Designing a nanobody against human Grifin

Target, Grifin (GRIFIN): MAVQSKAFCAGGLAPGWKLLVQGHADSGEDRFETNFLLETGDIAFHIKPRFSSATVVGNAFQYGRWGPEQVSSIFPLAPGEPFEIEVSWDAEHFHVYAPEHKVLQFPCRQRPLGATTRVRVLSDHCLAQVELAKRGLSWGDRGY

Starting nanobody, numbered sequentially along the chain: QVQLVESGGALVQPGGSLRLSCAASGFTFSSYAMRWYRQAPGKEREWVAGISSDSGYTSYEDSVKGRFTISRDDARNTVYLQMNSLKPEDTAVYYCTTEGTYDSYGFDYWGQGTQVTVSS

In silico complex, binder last:
Amino acid sequence: MAVQSKAFCAGGLAPGWKLLVQGHADSGEDRFETNFLLETGDIAFHIKPRFSSATVVGNAFQYGRWGPEQVSSIFPLAPGEPFEIEVSWDAEHFHVYAPEHKVLQFPCRQRPLGATTRVRVLSDHCLAQVELAKRGLSWGDRGY
Amino acid sequence: QVQLVESGGALVQPGGSLRLSCAASGFTFSSYAMRWYRQAPGKEREWVAGISSDSGYTSYEDSVKGRFTISRDDARNTVYLQMNSLKPEDTAVYYCTTEGTYDSYGFDYWGQGTQVTVSS
């Protein structure tokens, strides 16, 4: 299992940025998730593609419990194929894109956004890149 | 298979102290944050304390801050909760958990818990 973590700049999570995750789906295993973390271990946004159901799940973990799931049937991964997932955010939502797909829009449940200090990607798949970048190169900016 | 075994709960008088332990197996313990939760009868499970994987950060629910201390021993795959100045409202079953338990299709990796009862 690969683990990659990125810290946000001083002041934590801010609009105008994205996370790019690129890799290769080596199997139909479900161990691939991204967690936007507070120092407390709370999760402002959890995103998990589930190969077993071909869905993408979004949730948050606050005050010791998971909230209600949001589930998308748009599943942009296939075993044996390269994949690319972009997560961007603004003051109101997290947005998840893949090439030619808007996958999920998840309302922010955690305030302030700046309390979220890092992102952690856990994967059994091969990861080629995990990168924080300025928004403006996202799939969402291409009209999806 | 993730397993979490809590121990150390007892009946104590108000103002007393207890040290809870949680033995963990089935995952790389040193790579994950650990947390304590508690559940009083008829209430939802609530977060109590957390500790990061490198022990660099600890955090506490407001009502236990200054009284409870979370710690970990990576060599023994064990997380602890030292509870001092116990109050009747601390009466609950205490559970440990680890970061990432959600990815099991909503299955909780909760143990049996350990009962703490604070009464005179």

Structures and outcomes here are all computed: a prediction, not an assay, settles each verdict.

1. Problem: Could mutating the binder's glycine 50 to tyrosine, serine 53 to aspartate and threonine 101 to tryptophan cost it grip on Grifin? Solution: No, the predicted grip tightens greatly. The starting design has no reliable placement, but this one docks. In CDR2, Tyr50 rests against target Thr40 and Gly41 and hydrogen-bonds to Arg118, while the negative Asp53 forms salt bridges with target Lys6 and Arg120. Trp101 in CDR3 only grazes target Lys48. Their separate effects are unknown; together they become the reference, the design that further mutations build on.

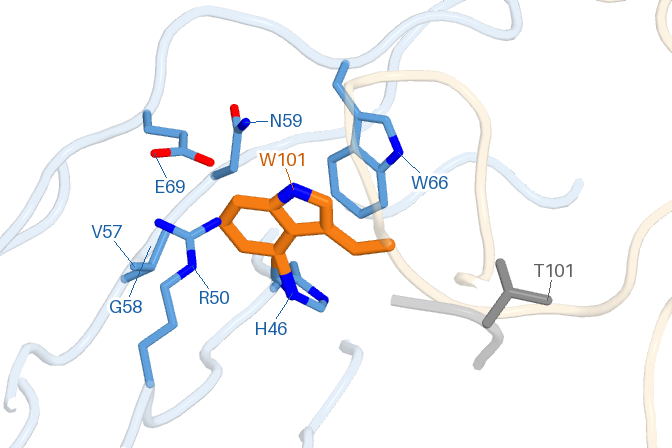
Threonine 101 to tryptophan near target His46, Arg50 and Trp66, with the old binder overlaid on the new pose (old side chain gray, new orange, target blue). These views use one predicted model apiece and draw its polar contacts as dashes; a bond that most other predictions lack is treated as absent in the text.

2. Problem: Only variants that improve binding are worth keeping. Does glycine 56 to serine with tyrosine 109 to valine qualify? Solution: It doesn't; predicted binding goes down. Gly56 in CDR2 has no steady contact, and Tyr109 in CDR3 merely brushes target Arg31, yet the variant finds no convincing placement. Such sparse contacts do not explain the loss. The reference stays.

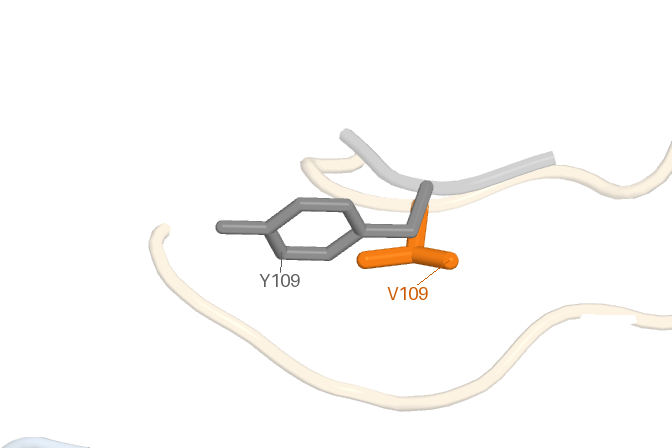
Tyrosine 109 to valine, with the old binder overlaid on the new pose.

3. Problem: Evaluate tyrosine 50 to histidine, tyrosine 57 to arginine and serine 59 to tyrosine: better binder, worse or equivalent? Solution: A worse binder, as modelled. In the reference, these CDR2 residues cover target Glu39, Thr40 and Gly41, with hydrogen bonds to Grifin's Arg118 and Thr40 backbone. The variant no longer docks reliably and is dropped. A smaller ring at 50, a new charge at 57 or crowding at 59 could each be responsible.

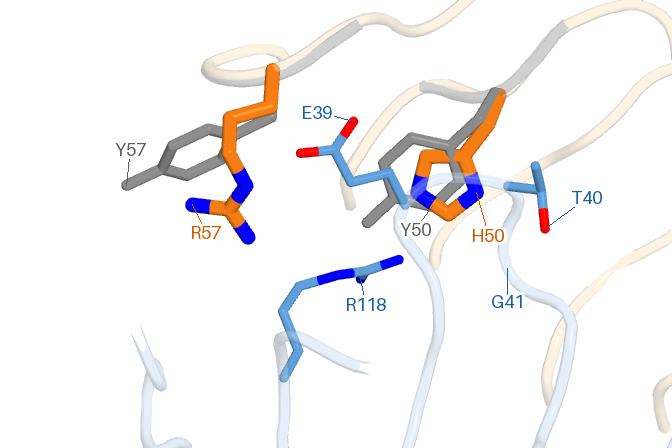
Tyrosine 50 to histidine and tyrosine 57 to arginine near target Glu39, Thr40, Gly41 and Arg118, with the old binder overlaid.

4. Problem: In the model, do alanine 33 to aspartate, tyrosine 57 to serine and serine 104 to threonine tighten or loosen the complex? Solution: They tighten the modelled complex. In CDR1, Ala33 hardly reaches target Arg120, whereas Asp33 forms a salt bridge with target Arg118. Ser57 keeps the contact with target Glu39. In CDR3, Ser104's packing against target Trp66 gives way to light contacts, and binder Tyr32 leaves target Leu122. The new charge pair plausibly outweighs these losses, though it is not tested alone. All three mutations enter the reference.

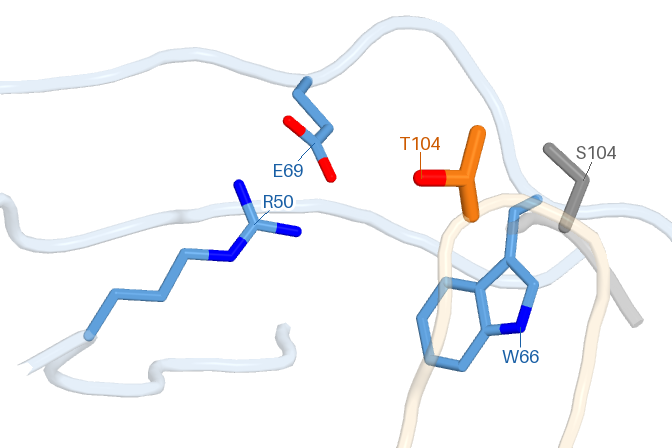
Serine 104 to threonine beside target Arg50, Trp66 and Glu69.

5. Problem: Could serine 59 to asparagine cost the binder some grip? Solution: No, the predicted grip stays about as before. Both small polar residues lie against target Thr40 and hydrogen-bond to its backbone, which may make them interchangeable. Binder Trp101 and Tyr102 gain packing without evident benefit. The reference keeps serine.

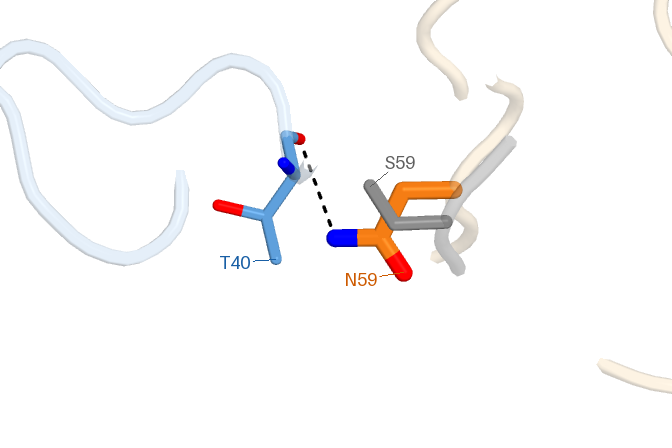
Serine 59 to asparagine beside target Thr40.

6. Problem: Does glutamate 99 to methionine with tyrosine 105 to glycine qualify as an improvement? Solution: It qualifies; predicted binding rises slightly. In CDR3, Glu99's salt bridge to target Arg120 is traded for Met99's faint contacts with target Ile43 and Arg120. Tyr105 has no steady partner, while Gly105 skims target Trp66. Binder Ser31 and Tyr32 lose hydrogen bonds, but Tyr102 gains packing against target Val57 and Asn59, and binder Asp103 against target Lys48. CDR3 may be settling more snugly. Both mutations carry forward.

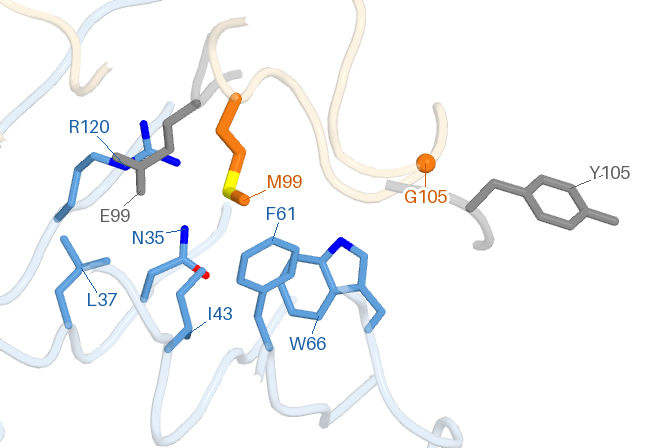
Glutamate 99 to methionine and tyrosine 105 to glycine near target Ile43, Phe61, Trp66 and Arg120.

7. Problem: Evaluate tyrosine 32 to asparagine with aspartate 33 to tryptophan: better, worse or equivalent? Solution: A far worse binder, by prediction. In the reference, Tyr32 lies against target Gln4 and Asp33 pairs with target Arg118; the variant has no dependable placement. A bulky, neutral ring probably suits that arginine poorly, although losing the tyrosine may also matter. Neither mutation is kept.

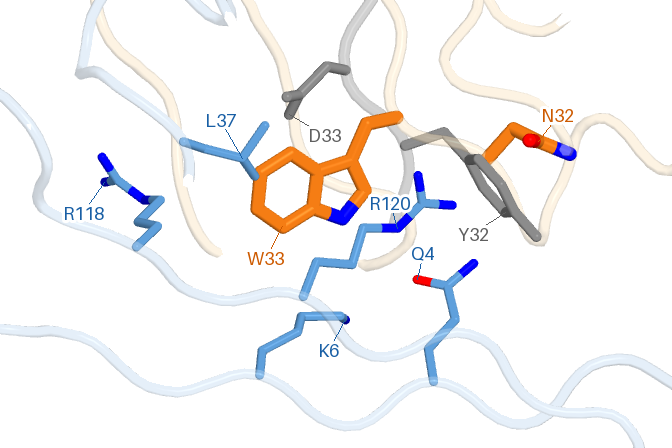
Aspartate 33 to tryptophan and tyrosine 32 to asparagine near target Gln4, Arg118 and Arg120.

8. Problem: Do aspartate 54 to serine, serine 55 to glycine, glycine 56 to serine and threonine 97 to valine tighten or loosen the complex? Solution: They tighten the modelled complex slightly. Neither the three CDR2 positions nor 97, at the base of CDR3, steadily touches Grifin before or after, and binder Asp103 loses its salt bridge with target Lys48. The contacts leave the gain unexplained; loop shape is one possibility. This becomes the reference.

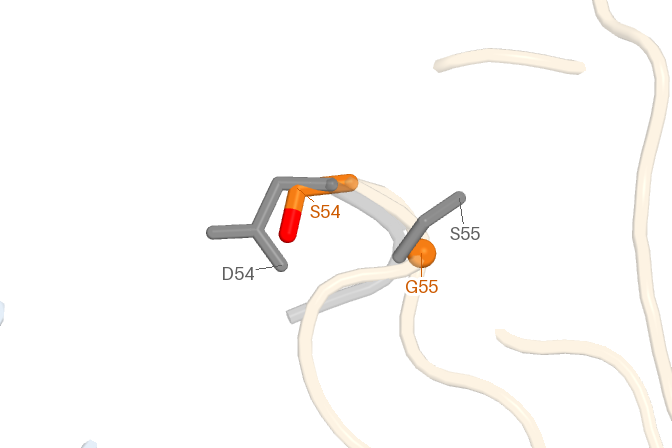
Aspartate 54 to serine and serine 55 to glycine in the binder.

9. Problem: Could valine 97 to alanine with glycine 100 to proline cost some grip? Solution: Yes, the predicted grip loosens. Position 97 stays out of contact. In CDR3, Gly100 grazes target Glu33, and Pro100 adds only a light touch on target Leu122. The binder gains contacts at Grifin's N-terminus, but its Tyr37, Trp47 and Met99 lose their packing against target Gly64, Tyr63 and Ile43, respectively. Rigid proline may reshape the loop and tilt the binder. The reference stands.

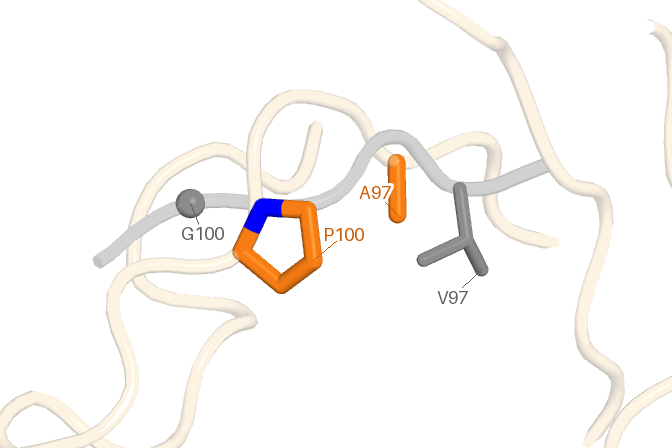
Glycine 100 to proline and valine 97 to alanine in the binder.

10. Problem: If only gains in binding count, does aspartate 53 to glutamate with valine 97 to alanine qualify? Solution: It doesn't; predicted binding is about flat. Asp53 bridges to target Lys6, Arg118 and Arg120, and the longer Glu53 retains Lys6 and Arg120. Ala97 has no steady contact, while binder Asp103 regains its bridge to target Lys48. Keeping the negative charge at 53 seems sufficient. The reference is unchanged.

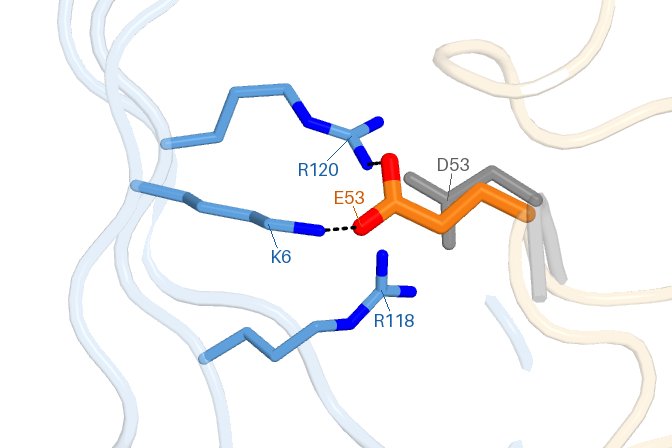
Aspartate 53 to glutamate beside target Lys6, Arg118 and Arg120.

11. Problem: Evaluate serine 59 to asparagine with valine 97 to alanine: better, worse or equivalent? Solution: About equivalent in the model. Asn59 again preserves the hydrogen bond to target Thr40's backbone, and Ala97 stays off the interface. New packing around target Met1 perhaps offsets packing lost at target Tyr63 and Lys48. The pair is not adopted.

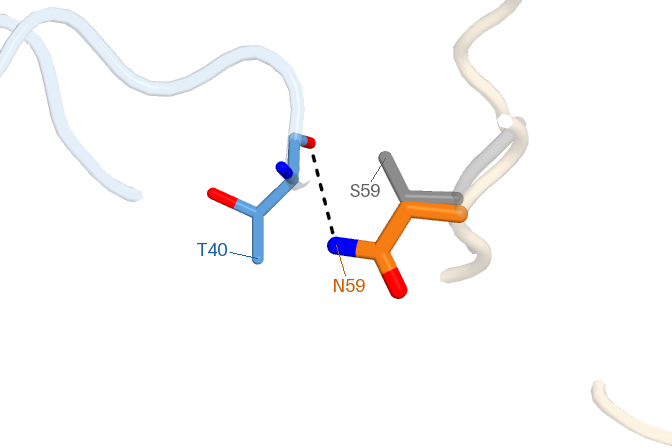
Serine 59 to asparagine next to target Thr40.

12. Problem: Does tyrosine 32 to phenylalanine with valine 97 to alanine tighten or loosen the complex? Solution: Neither; its modelled strength is essentially unchanged. Tyr32 only brushes target Gln4 here, Phe32 sits more fully against it, and Ala97 still lacks a partner. The tyrosine hydroxyl therefore looks dispensable. The reference holds.

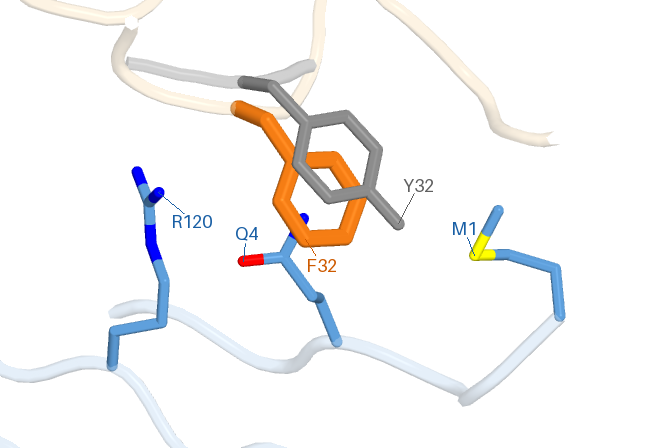
Tyrosine 32 to phenylalanine near target Met1, Gln4 and Arg120.

13. Problem: Could valine 97 to alanine with glycine 105 to lysine cost some grip? Solution: Yes, the predicted grip probably loosens. Lys105 loses glycine's light touch on target Trp66, and binder Met99 stops packing against target Ile43. Ala97, again out of contact, appears in three neutral variants, so lysine is the likelier cause, perhaps by disturbing CDR3. The reference remains.

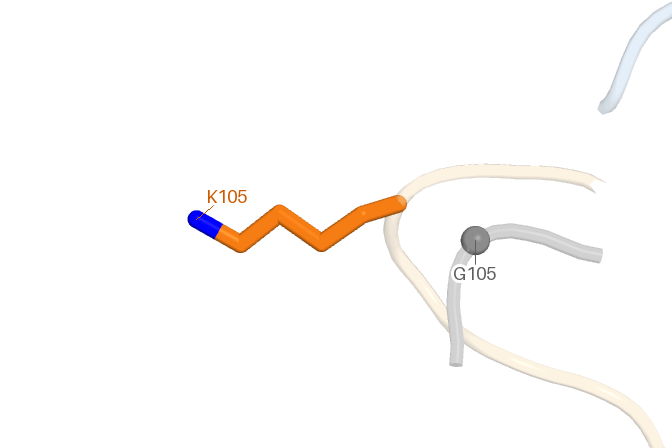
Glycine 105 to lysine, with the old binder overlaid on the new pose.

14. Problem: Does serine 31 to asparagine with valine 97 to alanine qualify as an improvement? Solution: It qualifies; predicted binding edges up. In CDR1, Ser31 lightly touches target Gln4 and Arg120, and the longer Asn31 also just reaches target Lys6. Ala97 makes no steady contact, and binder Asp103 recovers its salt bridge with target Lys48. That bridge also returns in round 10 without a gain, so Asn31 is the likelier contributor. Both mutations are kept.

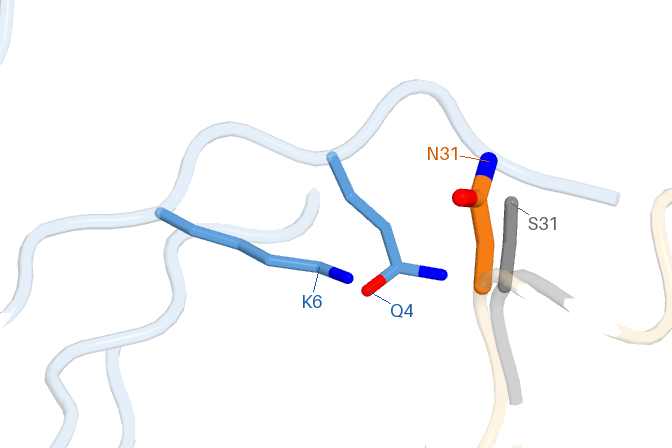
Serine 31 to asparagine near target Gln4 and Lys6.

The best design combines rounds 1, 4, 6, 8 and 14 and is predicted to bind far better than the start: QVQLVESGGALVQPGGSLRLSCAASGFTFSNYDMRWYRQAPGKEREWVAYISDSGSSTSYEDSVKGRFTISRDDARNTVYLQMNSLKPEDTAVYYCATMGWYDTGGFDYWGQGTQVTVSS

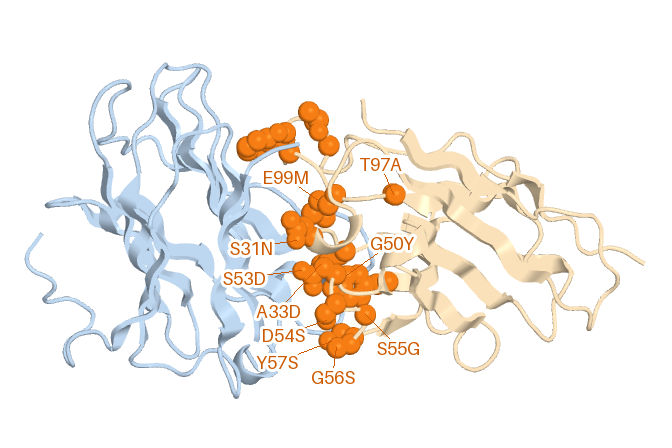
The final complex, with Grifin pale blue, the binder pale orange and side chains that differ from the start as orange spheres.

The predictions favor acidic side chains facing Grifin's basic patch of Lys6, Arg118 and Arg120: aspartate at binder position 33, and aspartate or glutamate at 53. Binder Asp103 likewise pairs with target Lys48 and Arg50. Around target Thr40, they favor tyrosine at 50 and a small hydrogen-bonding residue, serine or asparagine, at 59.

Aromatic and nonpolar residues carry much of the remaining modelled interface. Binder Met99 lies against target Ile43, Phe61 and Trp66. Binder Trp101 covers target Arg31, Glu33 and Leu122 through Asp124, while binder Tyr102 packs broadly and hydrogen-bonds to target Glu33, Asn59 and Glu69. Framework Tyr37 and Trp47 meet the target loop at Tyr63 and Gly64, and either tyrosine or phenylalanine serves at 32, opposite target Gln4.

The predictions disfavor tryptophan at 33 with asparagine at 32, the combined replacement of 50, 57 and 59 in round 3, valine at 109, proline at 100 and probably lysine at 105. Each is tested only alongside other mutations, so individual blame remains an inference.